# Redesigning a Helical Minibinder Against a Cupin Domain, One Mutation at a Time

The target is a bacterial cupin type-2 domain-containing protein, and the binder is an 82-residue minibinder.

Target sequence: MIADDFLKLDEADEAARLQASDNLFHVLFKRDDFSMELFAPRGTDTQTPHTQDEVYVISSGQSQFLRGDQVVSVRAGDALFVPAGMVHRFFDFSDDFRTWVIFFGPEGGCK

Starting binder, the first parent sequence: SNEEEEYKKRVKFYIELFKLFDEYREKVREKVGGDPKKFKKGMEELDKVVAKYLKKAGAGEDPEELLKEAKKAFEEVYEKVQ

The predicted pose of the binder on its target:
């Protein structure tokens, strides 16, 4: 059941739940067009472009990040923005790499 | 600048490597008829190819030659699936 309210999402607890599952991500909060996930990729990140604007807030570890024709290095504490429809993926991520994922706004992104 | 051109070549390599990976992921899916166990096993082998060629690119090998080698490696995984 995906919550539609929270006071705090505990990263360590949610990471432990995610690691105990076979899932790469858990959707933790959803309210209208806003949602929040914890994502822990393994192997090769196979994600395809999303229909909403998206923010990542890195919670653990480090990674390379490809967005369009740009690559940056990120680590815990960094934030990334991806406009709706833009190709992106993490690669060369550490074993402990995790990130919050926030989707928001209308399908096709904000104008 | 020479550094800007090297950066652009590296980014192009990443784009093309992942494009090949995506193509072979779909080829493997089709070949195994959607069998989850066979697909997972095939994906593990494709992941190893990606990791290998990311490492080689970081070591400074020529991106165009690496892409040719990577495509051959992806094809070999595809041919051996089952």
């Amino acid at each position: 059941m995906i919550a539609d309210d929270f006071l705090k999402l505990d990263e360590a607890d949610e990471a432990a739940r995610l690691q105990a599952s076979d899932n790469l991500f858990h959707v933790l909060f959803k309210r209208d067009d806003f949602s929040m996930e914890l994502f822990a990729p393994r192997g090769t990140d196979t994600q395809t472009p999303h229909t909403q604007d998206e923010v990542y807030v890195i919670s653990s570890g480090q990674s390379q990040f490809l967005r369009g024709d740009q690559v940056v290095s990120v680590r815990a504490g960094d934030a990334l923005f991806v406009p709706a429809g833009m190709v992106h993926r993490f690669f060369d991520f550490s074993d402990d790499f995790r990130t919050w994922v926030i989707f928001f706004g209308p399908e096709g992104g904000c104008k | 600048s020479n550094e800007e051109e090297e950066y652009k070549k590296r980014v192009k390599f990443y784009i093309e490597l992942f494009k090949l990976f995506d193509e072979y992921r779909e080829k493997v899916r089709e070949k195994v008829g959607g069998d989850p166990k066979k697909f997972k096993k095939g994906m593990e082998e494709l992941d190893k190819v990606v990791a290998k060629y990311l490492k080689k690119a970081g070591a400074g090998e020529d991106p165009e030659e690496l892409l040719k080698e990577a495509k051959k490696a992806f094809e070999e995984v595809y041919e051996k699936v089952q």

Every structure and every verdict on binding in this document is computed from models, not measured in an experiment.

## 1. D to E at position 22

This mutation swaps one acidic residue for another in the binder's helix 1. The mutant is a far poorer predicted binder than the parent sequence, which stays in place. In the parent, D22 forms a salt bridge with the target's R89, and E22 is modelled making the same salt bridge. The listed contacts therefore do not explain the drop. One possible reason is that glutamate's longer side chain fits less well here.

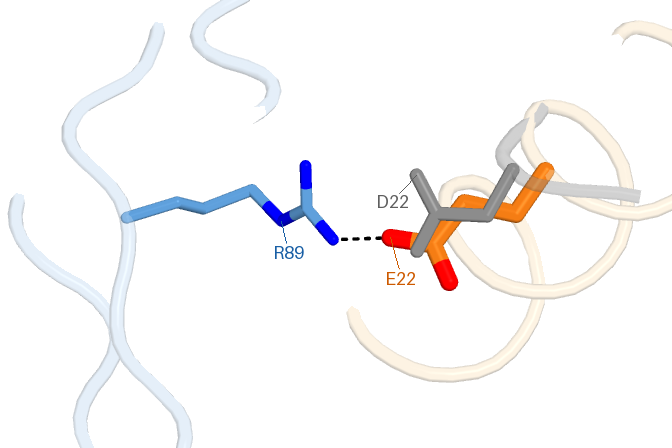
Close-up of the D to E mutation at position 22, with the old side chain in gray, the new one in orange and the target's R89 in blue. Here and below, any dashes link polar atoms that lie close in one sampled model; some don't hold up in repeat predictions, and the text doesn't count them.

## 2. Y to A at position 7

Here a large aromatic residue near the start of helix 1 becomes a small one. Predicted affinity is about the same, and the parent sequence is kept. The side chain of Y7 hydrogen-bonds to the backbone of the target's V71, while A7 has no steady contact with the target. Alanine has no polar group to make that bond, yet its loss costs little in the prediction, so this contact probably contributes little.

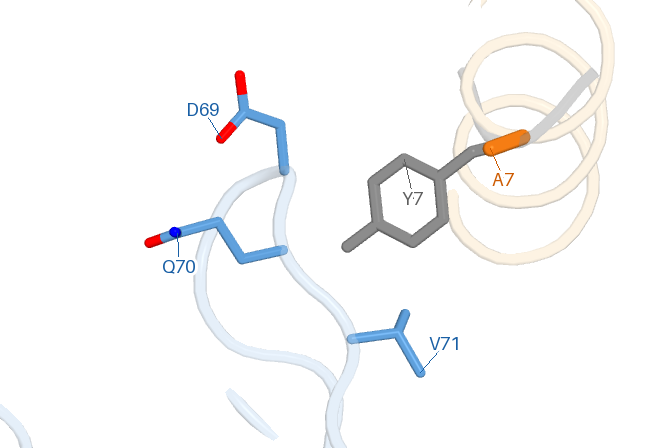
Close-up of the Y to A mutation at position 7, with the target's D69, Q70 and V71.

## 3. V to F at position 11

This mutation puts a bulky aromatic ring where helix 1 has a compact valine. The mutant ranks far lower than the parent sequence, which is retained. V11 rests against the target's D69 and V71. For F11 the model gives no binding arrangement that can be trusted, so its contacts cannot be read. A likely reason is size: phenylalanine may be too large for a space that valine fills.

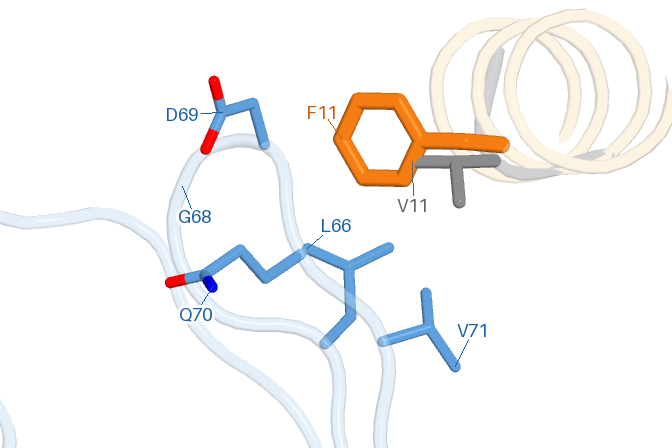
Close-up of the V to F mutation at position 11, with the target's L66, G68, D69, Q70 and V71.

## 4. F to L at position 18

In this mutant a flat aromatic side chain in the middle of helix 1 gives way to a smaller, branched one. Predicted affinity decreases, and the parent sequence does not change. F18 touches the target's T44, R89 and F91, whereas L18 keeps only R89. Nearby, the binder's I15 also loses its contact with the target's D69. Leucine is hydrophobic too, but it is smaller and lacks a ring, which may be why it covers less of this surface.

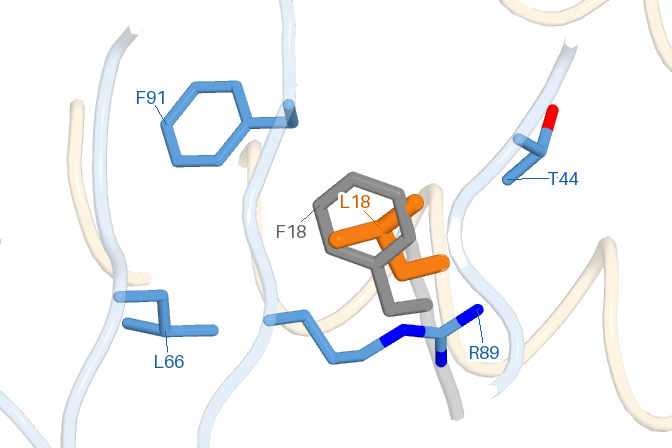
Close-up of the F to L mutation at position 18, with the target's T44, L66, R89 and F91.

## 5. Y to V at position 14

The mutation trims an aromatic residue of helix 1 to a short aliphatic one. The mutant ranks level with the parent sequence and does not replace it. Y14 packs against the target's V71 and F91, and V14 holds on to F91 alone. Valine is still hydrophobic, so the remaining contact with F91 may be enough to offset the loss of V71.

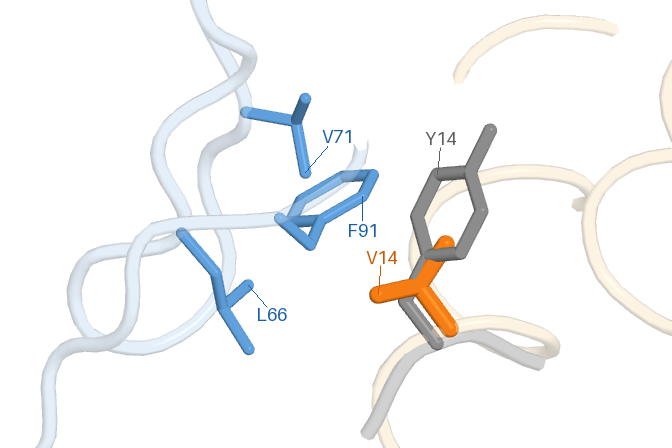
Close-up of the Y to V mutation at position 14, with the target's L66, V71 and F91.

## 6. V to K at position 50

This mutation moves to helix 2, replacing a small hydrophobic residue with a long, positively charged one. The result is a far poorer predicted binder, so the parent sequence stands. V50 sits against the target's T44. With K50, the model no longer settles on a reliable placement of the binder. Lysine's length and charge probably suit this close, uncharged contact badly.

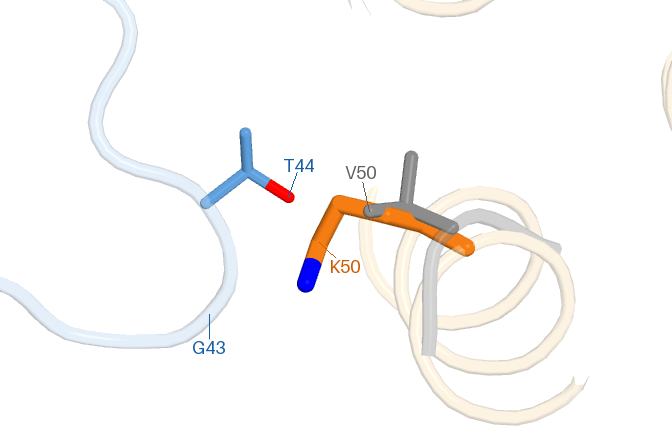
Close-up of the V to K mutation at position 50, with the target's G43 and T44.

## 7. I to Q at position 15

Here a purely hydrophobic side chain in helix 1 is exchanged for a polar one. Predicted affinity increases, and the mutant becomes the new parent sequence, carrying Q15 from here on. I15 packs against the target's L66 and D69. Q15 keeps L66, gives up D69, and gains a side-chain hydrogen bond to the backbone of the target's G68. A polar side chain can form such a bond and isoleucine's cannot, which plausibly accounts for the gain.

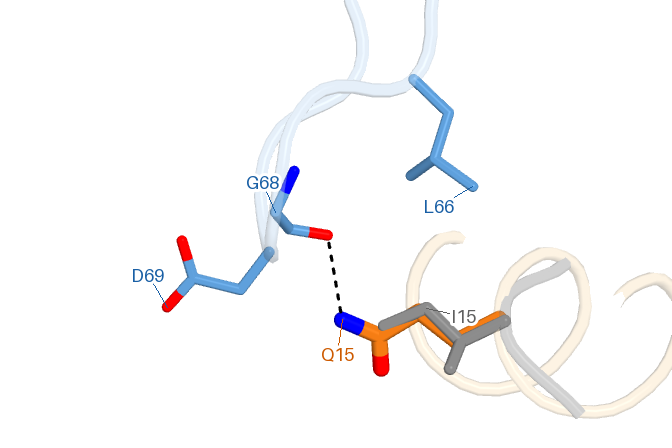
Close-up of the I to Q mutation at position 15, with the target's L66, G68 and D69.

## 8. D to Q at position 22

This mutation removes the negative charge from position 22 of helix 1 while leaving a polar side chain. The mutant ranks far lower than the parent sequence, which is unchanged. D22 is the salt-bridge partner of the target's R89, and the model of the Q22 mutant offers no dependable view of the interface. Neutral glutamine cannot form a salt bridge, a likely part of the problem. The earlier D to E mutant shows that charge alone is not enough either.

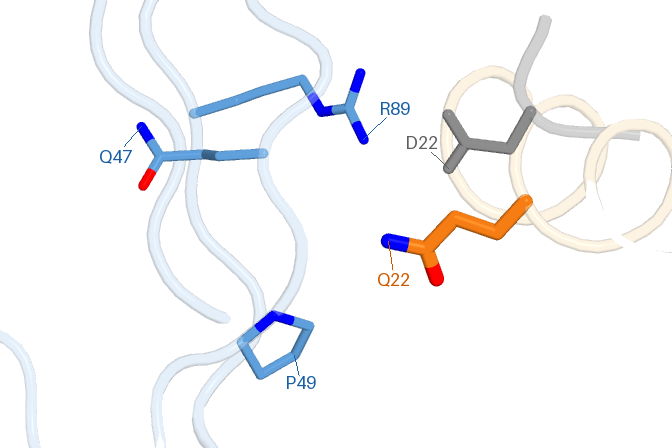
Close-up of the D to Q mutation at position 22, with the target's Q47, P49 and R89.

## 9. F to R at position 18

An aromatic residue on helix 1 becomes a long, positively charged one. Predicted affinity falls sharply, and the parent sequence carries on. F18 lies against the target's T44, R89 and F91. Once arginine is there, no pose is predicted with confidence. The mutation gives up a hydrophobic ring and places a positive charge near the target's own positive R89, so repulsion between like charges may add to the loss.

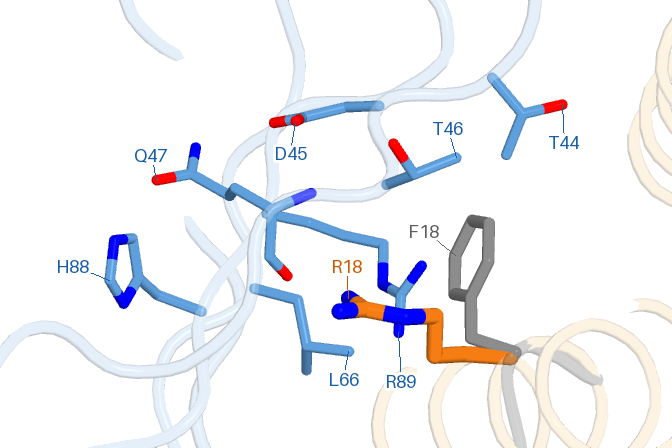
Close-up of the F to R mutation at position 18, with the new side chain laid onto the earlier pose near the target's T44, L66 and R89.

## 10. V to A at position 50

This mutation shortens the hydrophobic side chain at position 50 of helix 2. The mutant is a poorer predicted binder, and the parent sequence remains. Valine packs against the target's T44, but alanine makes only marginal contact with it. The simplest inference is size: alanine is uncharged and nonpolar like valine, but too small to fill the same space.

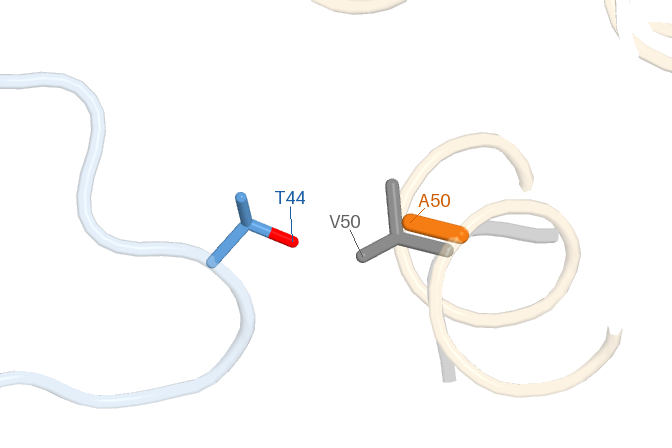
Close-up of the V to A mutation at position 50, with the target's T44.

## 11. L to T at position 54

In helix 2, a hydrophobic residue is replaced by a smaller one with a hydroxyl group. The mutant ranks higher than the parent sequence and takes its place, so T54 now joins Q15. In the parent, L54 packs against the target's F91 and D92. T54 still packs on F91 and now hydrogen-bonds to D92. The binder's F18 also picks up a contact with the target's L66. Threonine's mix of a polar hydroxyl and a nonpolar methyl probably suits this pair of neighbors, one aromatic and one acidic.

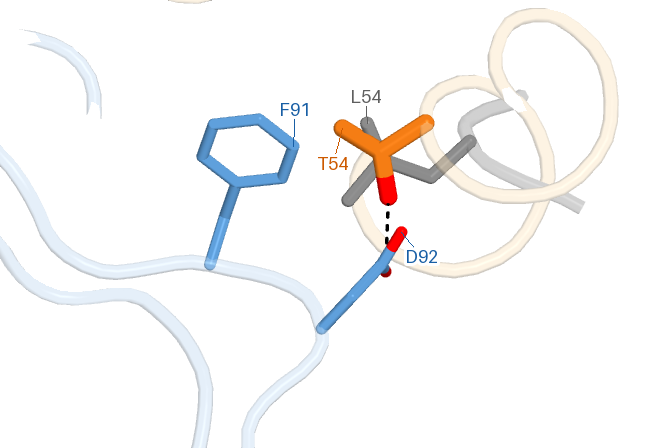
Close-up of the L to T mutation at position 54, with the target's F91 and D92.

## 12. T to N at position 54

This mutation keeps position 54 polar but replaces the hydroxyl with an amide. It makes a far poorer predicted binder, and the parent sequence keeps T54. T54 packs on the target's F91 and hydrogen-bonds to D92. N54 only packs against D92, losing both F91 and the hydrogen bond, and the binder's F18 loses the target's L66. Asparagine has no methyl group to offer F91, which may be part of the reason.

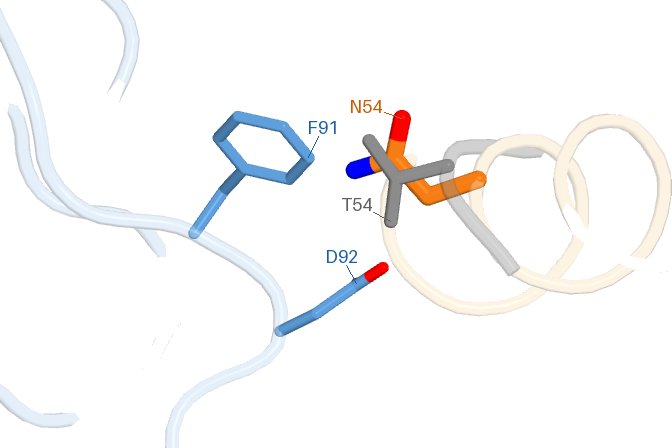
Close-up of the T to N mutation at position 54, with the target's F91 and D92.

## 13. F to R at position 21

A hydrophobic ring on helix 1 is traded for a long, charged side chain. Predicted affinity decreases greatly, leaving the parent sequence as it is. F21 packs against the target's T44 and T46, and R21 retains only T46. The change spreads to other binder residues: F18 loses T44, R25 loses T46, and D47 exchanges its packing on G43 for packing on T44. Arginine's charge is probably a poor substitute for a hydrophobic ring here.

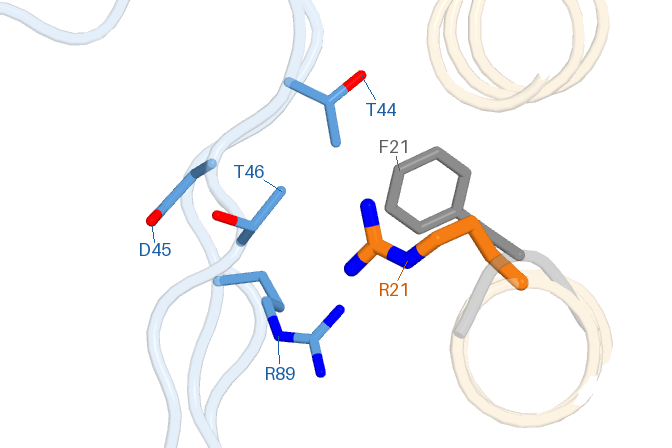
Close-up of the F to R mutation at position 21, with the target's T44, D45, T46 and R89.

## 14. F to L at position 13

This mutation replaces an aromatic residue of helix 1 with a smaller aliphatic one. The mutant is predicted to bind about as well as the parent sequence, which is kept. Neither F13 nor L13 has a steady contact with the target. Both are hydrophobic, and with no direct role at the interface, a small effect is unsurprising.

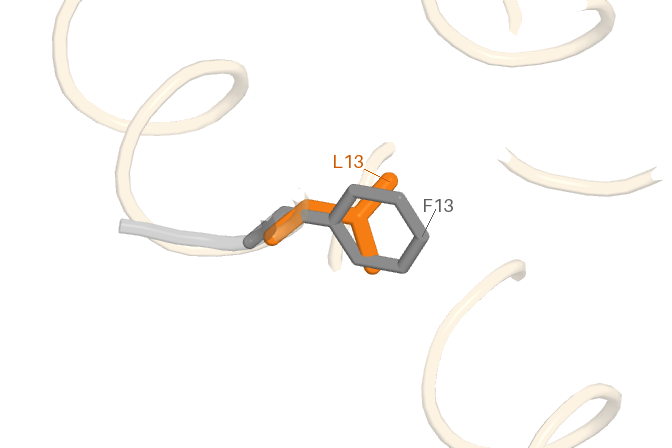
Close-up of the F to L mutation at position 13, with no target residue close enough to be drawn.

## 15. E to D at position 16

Here one acidic residue of helix 1 becomes another, shorter by one carbon. Predicted affinity barely moves, and the parent sequence is not replaced. E16 makes no steady contact with the target, and neither does D16. The charge is preserved and the site lies outside the contact surface, which fits the flat result.

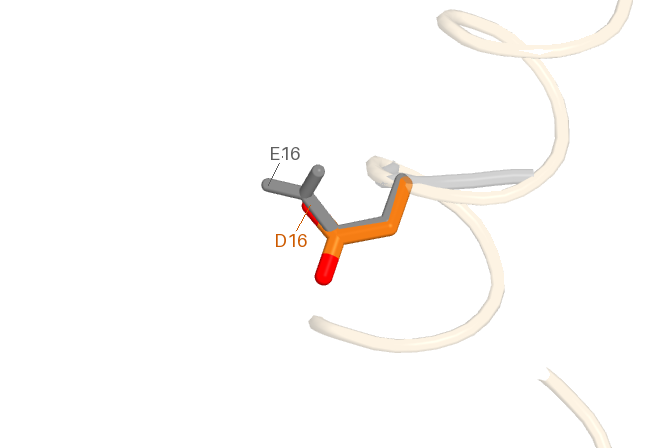
Close-up of the E to D mutation at position 16, with no target residue close enough to be drawn.

## 16. F to H at position 18

The mutation keeps a ring at position 18 of helix 1 but makes it smaller and more polar. The mutant ranks far below the parent sequence, which holds. F18 now packs against four target residues: T44, L66, R89 and F91. H18 keeps R89 and F91 but loses T44 and L66. Elsewhere in the binder, Y14 loses the target's V71 and T54 loses its hydrogen bond to D92. Histidine's polarity is a likely handicap in a spot where phenylalanine is largely packing.

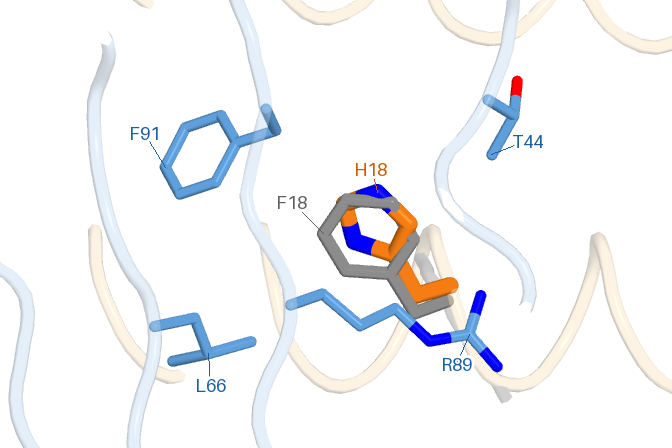
Close-up of the F to H mutation at position 18, with the target's T44, L66, R89 and F91.

## 17. F to L at position 18

This is the same mutation as in the fourth mutant, now made alongside Q15 and T54. It gives a far poorer predicted binder, and the parent sequence stays. Of F18's four target contacts, L18 keeps only R89, losing T44, L66 and F91. The binder's T54 also loses its hydrogen bond to D92. The drop is larger than in the earlier background, perhaps because F18 has more contacts to lose in this one.

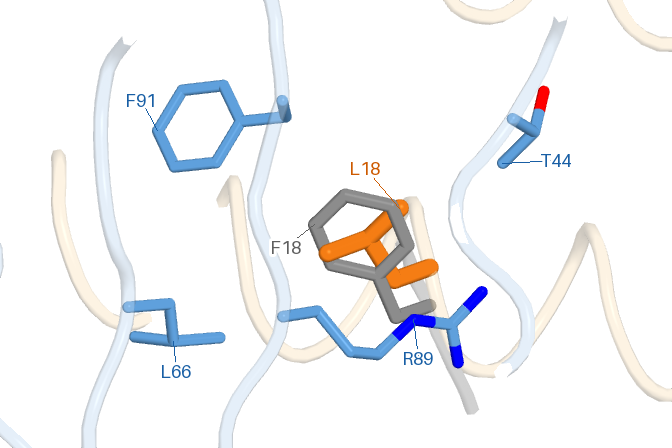
Close-up of the F to L mutation at position 18 in the later parent, with the target's T44, L66, R89 and F91.

## 18. F to Y at position 18

This mutation retains the aromatic ring and adds a hydroxyl group. Predicted affinity drops steeply, so F18 remains in the parent sequence. Y18 still packs against the target's L66 and R89 but no longer touches T44 or F91, and the binder's Q15 loses its packing on L66. The ring is nearly the same, so the added polar hydroxyl is the probable source of the trouble.

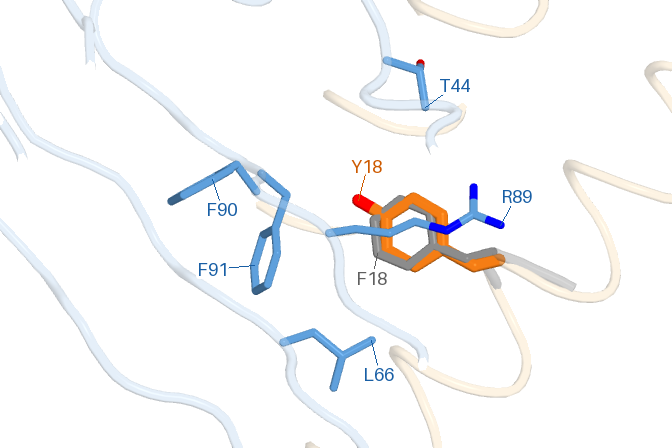
Close-up of the F to Y mutation at position 18, with the target's T44, L66, R89, F90 and F91.

## 19. F to Q at position 18

An aromatic side chain gives way to a flexible, polar, uncharged one. The mutant ranks far lower, and the parent sequence is unchanged. F18 packs on the target's T44, L66, R89 and F91, while the Q18 model is too uncertain to supply contacts. Glutamine has neither the ring nor the hydrophobic character of phenylalanine, which likely explains much of the loss.

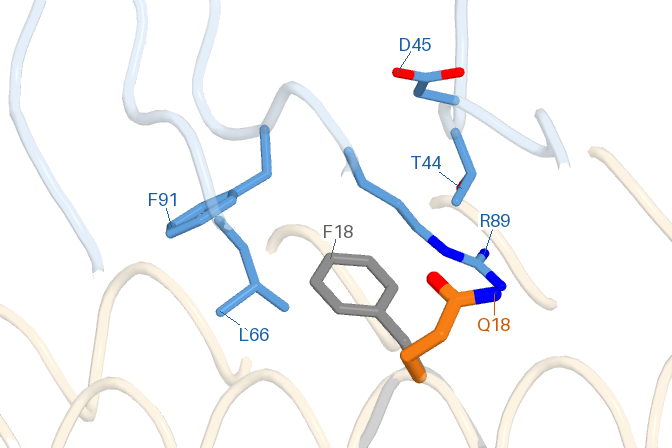
Close-up of the F to Q mutation at position 18, with the new side chain laid onto the earlier pose near the target's T44, L66, R89 and F91.

## The best design

The best predicted binder is the starting sequence with two mutations, I to Q at position 15 and T in place of L at position 54. It ranks far above the start, and its modelled interface is confident.

Final binder: SNEEEEYKKRVKFYQELFKLFDEYREKVREKVGGDPKKFKKGMEELDKVVAKYTKKAGAGEDPEELLKEAKKAFEEVYEKVQ

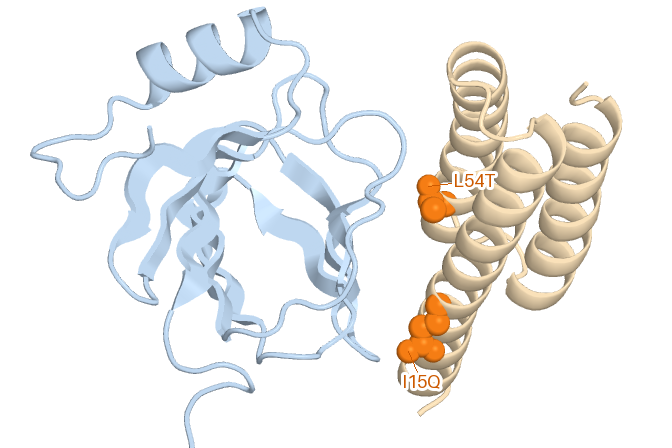
The whole final complex, with the target in pale blue, the binder in pale orange and the side chains that differ from the start as orange spheres.

## What this target wants from a binder

The predictions favor a binder that lays two helices over the target's strand residues L66, V71, R89 and F91 and the loops beside them.

Position 18 in helix 1 is the most thoroughly tested, and it favors phenylalanine. Leucine, arginine, histidine, tyrosine and glutamine all rank lower, so neither a ring alone nor hydrophobicity alone appears to be enough. Position 21 also favors phenylalanine over arginine, the only alternative tried.

Position 22 favors aspartate, which pairs with the target's R89. Glutamine and glutamate both fare far worse, although glutamate keeps the salt bridge in the model, so the reason for such strictness remains open.

Compact hydrophobic residues are favored at two sites. Valine at position 11 is preferred to phenylalanine, and valine at position 50 in helix 2 is preferred to alanine, which seems too small, and to lysine, which is long and charged.

At two other positions, a polar side chain that still packs improves the prediction. Glutamine at position 15 reaches the backbone of the target's G68 while staying on L66. Threonine at position 54 reaches D92 while staying on F91. Polarity alone is not sufficient, since asparagine at position 54 loses ground heavily.

Positions 7 and 14 look tolerant of the single changes tried, as do positions 13 and 16, which do not steadily touch the target. What the predictions advise against is charge or extra polarity in the phenylalanine sites, excess bulk at position 11, and any assumption that a similar residue, or even a preserved contact, will preserve predicted binding.